Biochemist: The target is large ribosomal subunit protein bL17 from the Parcubacteria group: MRHRKEGKKFNRKTGARRSFLRNLVGDVVRHGKIETTEARAKALRPLVEHLVTIAKRGDLASRRILLRRLHNKNVVERLLDEVGPRYADRKGGYMRVLKLGKTRKRDGVRLARLEFV

The starting binder is this nanobody: QVQLQESGGGLVQAGGSLRLSCAASGGVEGLQSMAWFRQAPGKAREFAAGILLFNGNTDYEDSVKGRFTISRDNAKNTMYLQMNSLKPEDTAVYYCAADDDVSLEVERDPEDYAYWGKGTQVTVSS

Predicted structure:
């Protein structure tokens, strides 16, 4: 049994914000697109593009990195087996943000779609 | 598995500078974020500066902004904190922290970091 559990205590970092973000990324990977606020779409684009870059390596180290980041075997397998190979010959720019020309009623925030190219 | 080792602490006069280093080893390829926290005697551990590794975005606690600069050398797996214009209130144990979970912003809560160093003492004399 370990002494003071500093490392173990830090496993409790699955807060609602982190879980929401992991699920949001999973939805993008599974469905190829997501509709959300323009600000969130723009922030997610480089994050997802970086995951694609990792997935394109296709090795065991890449699988471990993706698992530690996303905590979802099915999403990681789709990245490795489908998304990575889809962009094997492309050197970046795997996602685009499309403005939807509408706003969310409750607060007027602009909406956009983040999708694979 | 990830291990973090701080260095560069010491005694310095007010107005002086120090550069802290945090060397990371073990499963470092998976790290997503790194940060410096500090703990003054009798106080809670507080965020000082952080960096997201995938995009290089940084964030700073207000009292250090403009004086501290966080950076990383990817080839050496080492994070740095350049501390300029040091004040006596900067006296604390400085901890390196890291995490591998997904994030869109630099996390400021110690509970959001899975890996920690043992800390290095910084003492700023009047």

Structural biologist: All the structures and binding effects we discuss are a model's predictions, not laboratory measurements.

Biochemist: Numbering sequentially along each chain, what does Asp99Glu/Val102Trp do in the binder's CDR3?

Structural biologist: Asp99 forms salt bridges with target Lys13 and Arg18, while Val102 nestles among target Leu21, Arg22, Leu47 and Arg69. By the model, this mutant is far less likely to bind, and it cannot be placed reliably. Tryptophan may be too bulky, though its effect isn't isolated.

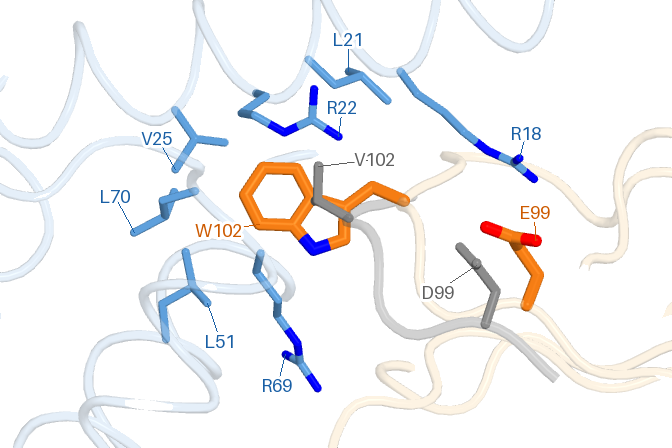
Binder Val102Trp and Asp99Glu near target Arg18, Leu21 and Arg69, with old side chains gray, new ones orange and target residues blue. The close-ups each come from a single predicted structure, whose polar contacts are dashed; the text counts only contacts that most of the models share.

Biochemist: What about Asp101Pro/Glu105Ser/Ala114Lys in the same loop?

Structural biologist: Asp101 pairs with target Arg18 and Arg22, Glu105 pairs with target Arg17, and Ala114 grazes target Lys13. Predicted binding becomes much less likely, with no dependable arrangement. Removing acids and adding lysine probably suits this positive surface poorly.

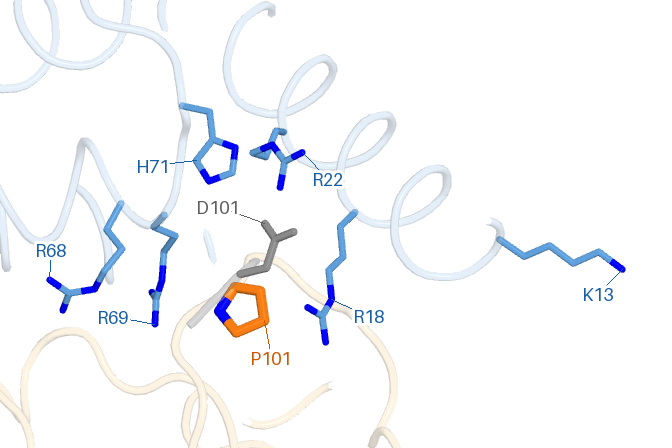
Binder Asp101Pro with target Arg18, Arg22 and Arg69.

Biochemist: And Glu29Asp alone, in CDR1?

Structural biologist: Glu29 bridges to target Arg57 and rests against target Ile65. The model finds this mutant far less likely to bind. Its placement is uncertain, so I can only suggest that the shorter acid's reach is inadequate in this baseline.

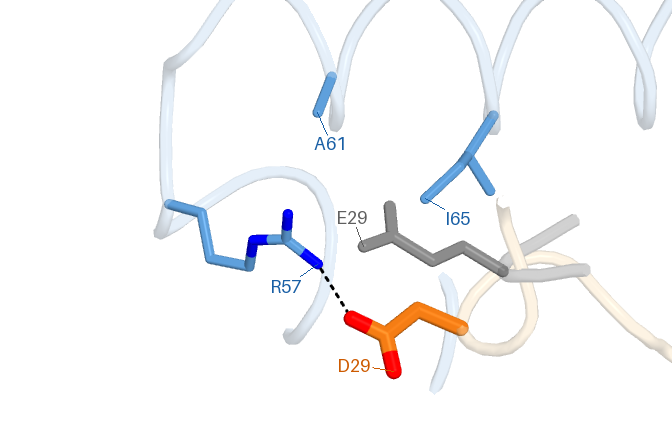
Binder Glu29Asp with target Arg57, Ala61 and Ile65.

Biochemist: How does Asp99Glu/Glu107Val/Asp112Gly fare?

Structural biologist: These CDR3 acids all engage target Arg18, Asp112 through a backbone hydrogen bond, and Glu107 also pairs with target Arg17. Binding is less likely, by the model. No trustworthy complex emerges, but lost negative charge is a plausible cause.

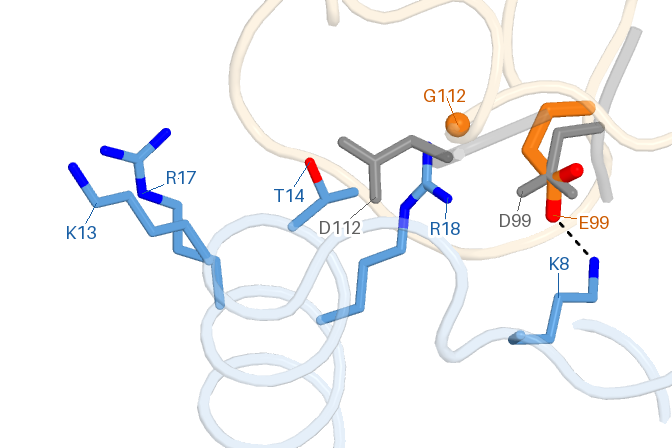
Binder Asp112Gly and Asp99Glu with target Lys13, Arg17 and Arg18.

Biochemist: What happens with Glu105Met, at the acid pairing with target Arg17?

Structural biologist: The predicted chance of binding hardly moves, so the baseline stays. Methionine lies against that arginine, binder Asp112 gains contact with target Thr14, and binder Val102 loses its backbone hydrogen bond with target Arg69. The salt bridge seems replaceable.

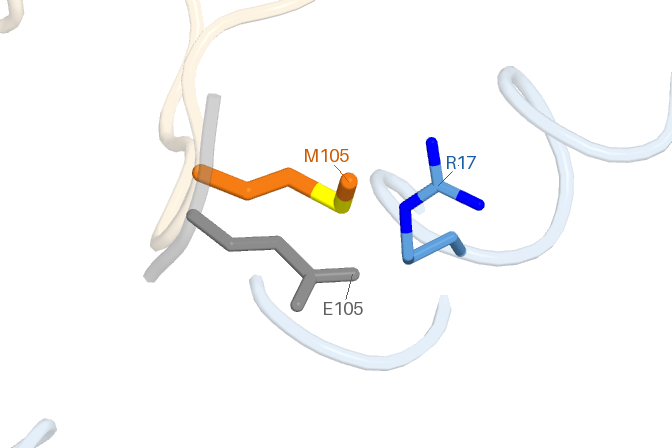
Binder Glu105Met with target Arg17.

Biochemist: And Leu31Arg/Asp100Asn/Ala114Gly?

Structural biologist: Leu31 in CDR1 brushes target Arg69; in CDR3, Asp100 forms a salt bridge with target Arg68 and Ala114 skims target Lys13. The mutant is much less likely to bind, according to the model, which cannot settle its position. Neutralizing an acid while adding arginine near arginines may spoil the charge match.

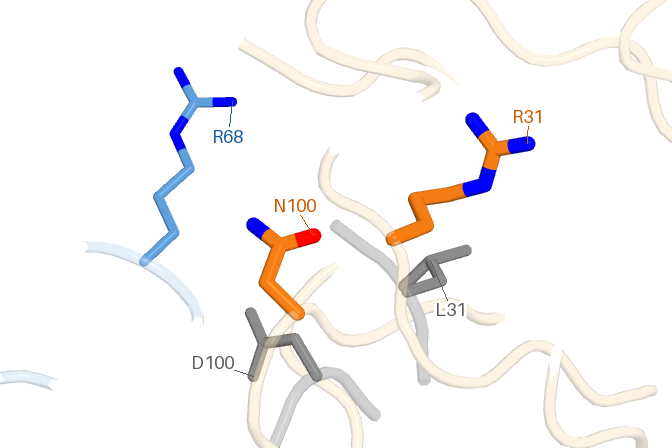
Binder Asp100Asn and Leu31Arg with target Arg68.

Biochemist: What does Phe54Thr/Leu104Asp/Asp112Trp do?

Structural biologist: Phe54 in CDR2 covers target Pro46, Leu47 and His50. Leu104 sits among target Leu21, Ala43, Leu44 and Leu47, and Asp112 bonds with target Arg18. The modelled likelihood of binding drops sharply, leaving no reliable geometry. Losing the ring and putting charge into a hydrophobic patch could both contribute.

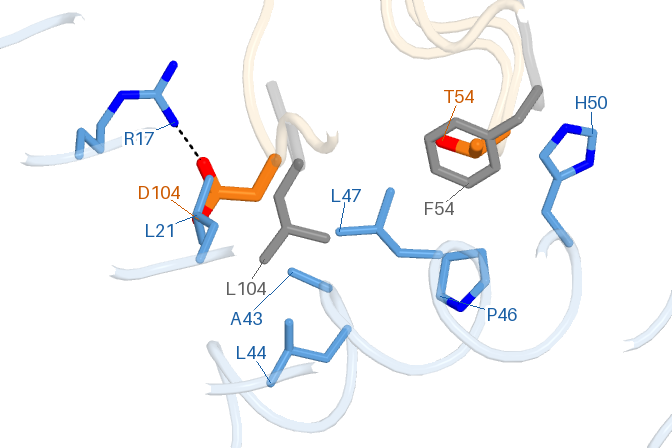
Binder Leu104Asp and Phe54Thr with target Leu21, Leu44, Leu47 and His50.

Biochemist: How about Val28Thr/Gly30Ser/Val102Ile?

Structural biologist: In CDR1, Val28 has no lasting contact and Gly30 makes a backbone hydrogen bond with target Arg69. Val102 occupies the site by target Leu21 and Leu47. This mutant is more likely to bind, by the model, and becomes the baseline. Thr28 stays free and Ser30 keeps the bond. Ile102 keeps valine's neighbors but makes its backbone hydrogen bond with target Arg18 instead of Arg69, while binder Gly27 loses its bond with target Arg68. Isoleucine may fill the site better, though the substitutions aren't separated.

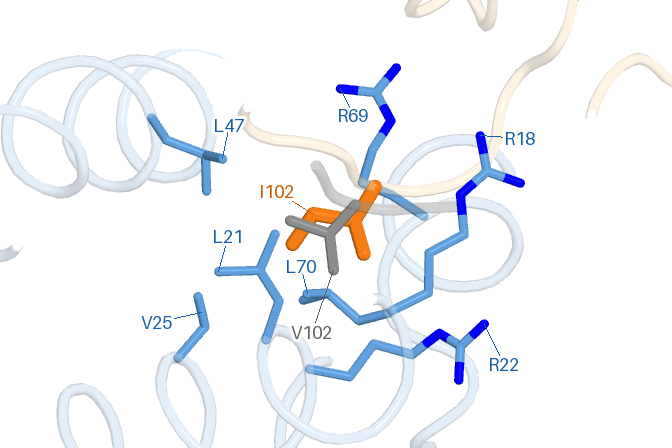
Binder Val102Ile with target Arg18, Leu21, Leu47 and Arg69.

Biochemist: From there, what about Leu31Asn/Asp100Asn/Ile102Gln?

Structural biologist: Leu31 lightly meets target Arg69, Asp100 engages target Arg68 and Arg69, and Ile102 holds the site just described. Binding is predicted to be far less likely, and the new contacts are unresolved. A polar amide in that greasy site could be costly, as could losing the acid.

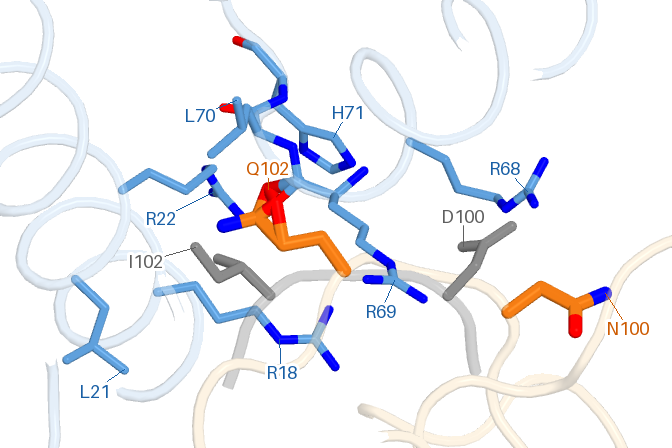
Binder Ile102Gln and Asp100Asn with target Leu21, Arg68 and Arg69.

Biochemist: And Gln32Phe in CDR1?

Structural biologist: Gln32 lies along target Arg69 and hydrogen-bonds to it. The model makes this mutant far more likely to bind, so it is the new baseline. Phe32 contacts target Leu47 as well as Arg69. Binder Leu31 gains a backbone hydrogen bond with target Arg69, and binder Asp112 a salt bridge with target Arg18. The ring probably extends the hydrophobic interface while still suiting arginine's long side chain.

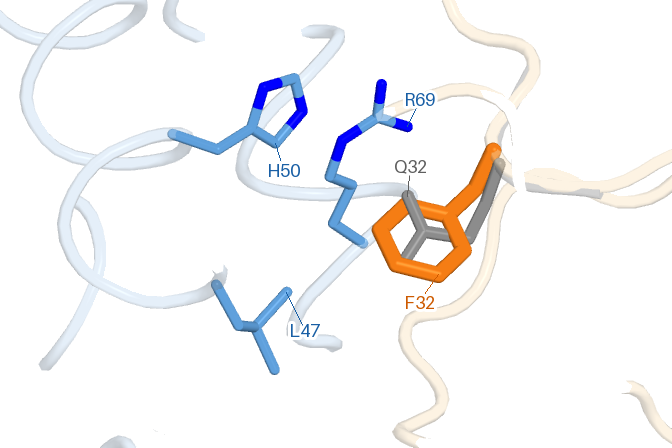
Binder Gln32Phe with target Leu47, His50 and Arg69.

Biochemist: What does Asp99Gln do, given that Asp99 pairs with target Arg18?

Structural biologist: It leaves the nanobody less likely to bind, by the model. Gln99 only hydrogen-bonds to that arginine, and binder Asp112 loses its salt bridge there too. Hydrogen bonds appear with target Asn11 and Thr14, but packing against target Val25 and Leu44 is lost. The charge apparently matters.

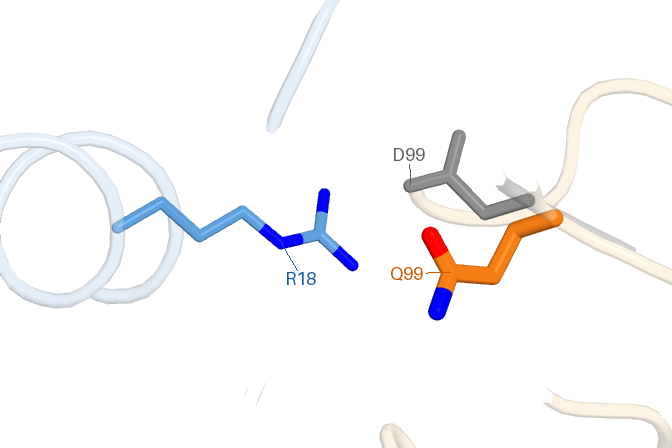
Binder Asp99Gln with target Arg18.

Biochemist: How does Glu29Asp behave on this baseline?

Structural biologist: Glu29 still meets target Arg57 and Ile65. Here the model rates binding about equally likely, and the baseline keeps glutamate. Asp29 stays against target Ile65 and switches its salt bridge to target Arg64. Perhaps the improved interface now tolerates a substitution that the starting design cannot.

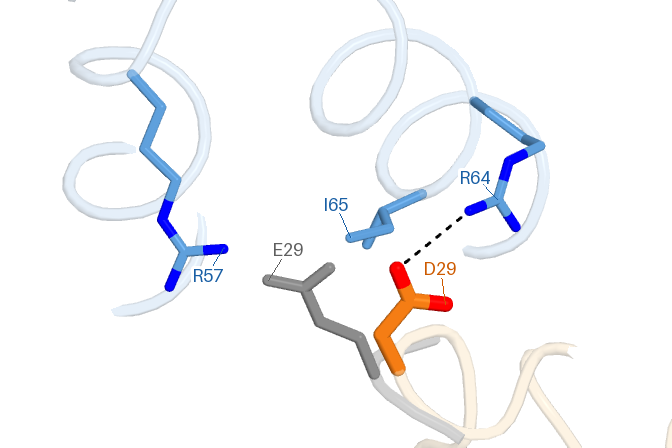
Binder Glu29Asp with target Arg57, Arg64 and Ile65.

Biochemist: And Asp99Ser/Tyr115Asp in CDR3?

Structural biologist: Asp99 pairs with target Arg18, and Tyr115 hydrogen-bonds to target Arg68. The prediction is a mutant less likely to bind. Ser99 offers just a hydrogen bond, and Asp115 finds no stable partner. Binder Gln1 picks up target Arg68, while binder Ile102 loses target Val25. This again suggests position 99 needs its charge, although the tyrosine may matter too.

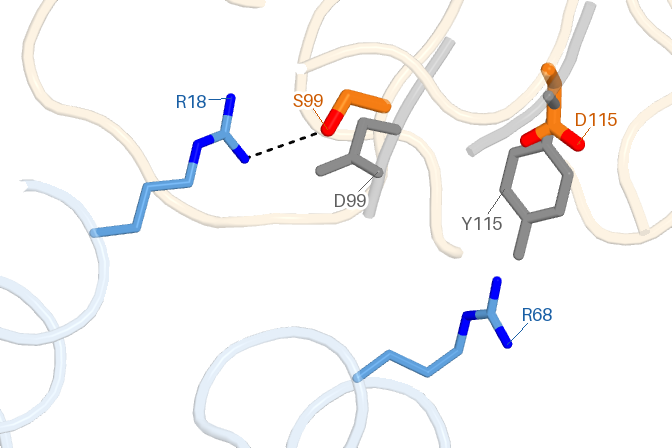
Binder Asp99Ser and Tyr115Asp with target Arg18 and Arg68.

Biochemist: What comes of Asp100Glu/Val106Pro?

Structural biologist: Asp100 has its salt bridge with target Arg68 and a backbone hydrogen bond with target Arg69; Val106 has no persistent contact. Binding becomes more likely in the model, and both substitutions join the baseline. Glu100 keeps the same partners and Pro106 gains none, so contacts don't explain the gain. Longer reach or a stiffer CDR3 might.

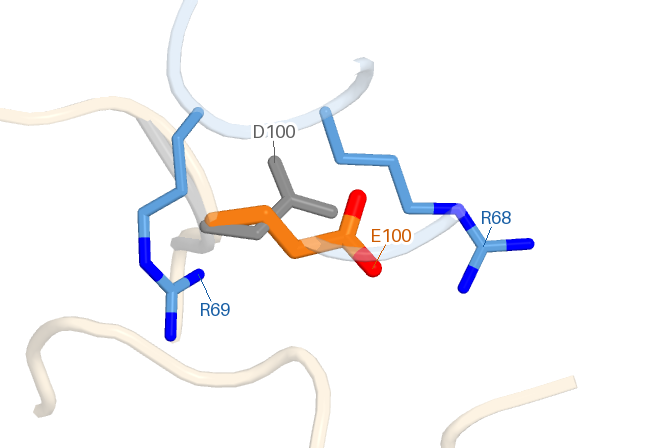
Binder Asp100Glu with target Arg68 and Arg69.

Biochemist: How about Leu31Gln/Phe32Trp/Ser103Asp?

Structural biologist: Leu31 has its backbone bond with target Arg69, Phe32 now touches target Leu47, His50 and Arg69, and Ser103 in CDR3 grazes target Arg18, Leu21 and Leu47. By the model, binding is far less likely. Trp32 keeps the ring's neighbors, but Gln31 loses the bond. Asp103 gains a salt bridge with target Arg18, while binder Asp101 and Ile102 lose their backbone bonds with that residue. The added acid may disrupt an existing network, though any of the substitutions could be responsible.

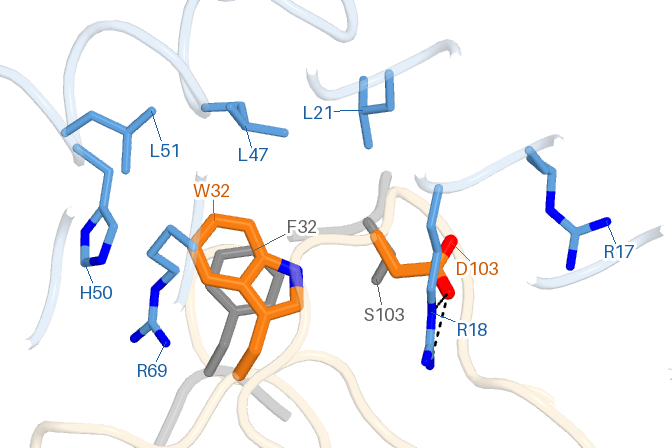
Binder Phe32Trp and Ser103Asp with target Arg18, Leu47, His50 and Arg69.

Biochemist: And Phe54Tyr, at the ring covering target Pro46, Leu47 and His50?

Structural biologist: The model judges it about as likely to bind as the baseline, which stays. Tyrosine covers the same residues, so its hydroxyl seems to add little.

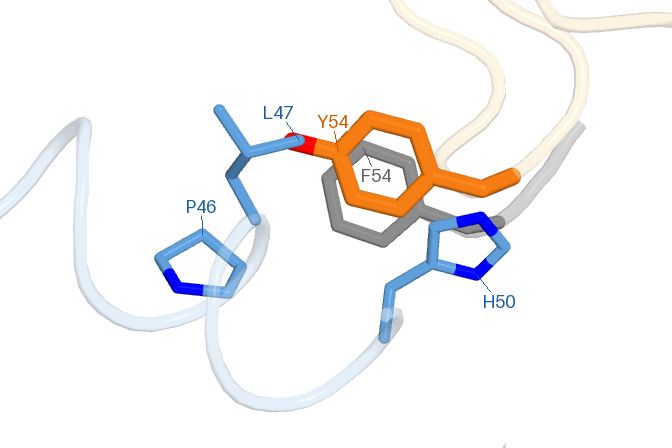
Binder Phe54Tyr with target Pro46, Leu47 and His50.

Biochemist: Which design comes out best overall?

Structural biologist: The one carrying Val28Thr/Gly30Ser/Gln32Phe/Asp100Glu/Val102Ile/Val106Pro. The model is confident of its interface and finds it far more likely to bind than the starting nanobody: QVQLQESGGGLVQAGGSLRLSCAASGGTESLFSMAWFRQAPGKAREFAAGILLFNGNTDYEDSVKGRFTISRDNAKNTMYLQMNSLKPEDTAVYYCAADEDISLEPERDPEDYAYWGKGTQVTVSS

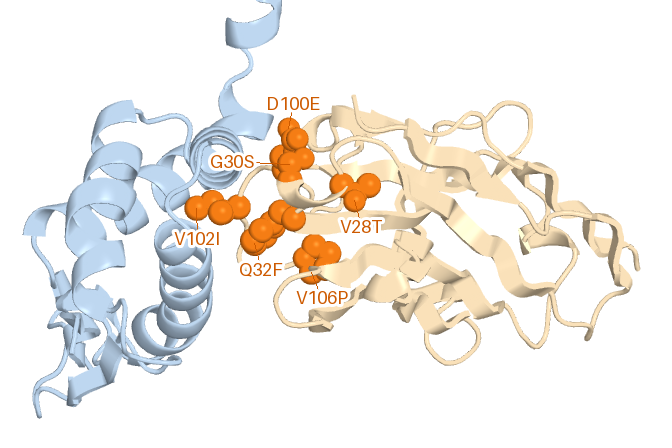
The whole final complex, with the target pale blue, the binder pale orange and side chains that differ from the start as orange spheres.

Biochemist: So what does this target want from a binder?

Structural biologist: The predictions favor a hydrophobic center surrounded by acids. Binder Ile102 and Leu104 meet the helical surface around target Leu21, while aromatic rings at binder positions 32 and 54 cover target Leu47 and His50. Phenylalanine at 32 is the clearest individual gain, and 54 accepts phenylalanine or tyrosine.

Around them, binder Asp99, Asp101, Glu107 and Asp112 engage the cluster of target Arg17, Arg18 and Arg22. Binder Glu100 pairs with target Arg68, binder Glu29 pairs with target Arg57, and backbone hydrogen bonds tie CDR1 to target Arg69.

The predictions disfavor neutralizing binder Asp99. Less directly, combined substitutions argue against tryptophan or glutamine at 102, charge at 104, and removing the acids at 100, 101, 107 or 112. Negative charge alone isn't enough: binder Glu105 appears replaceable, and mutants adding acids at 103 or 115 fare worse. Acids are favored where they meet an arginine and leave the neighboring packing and backbone bonds intact.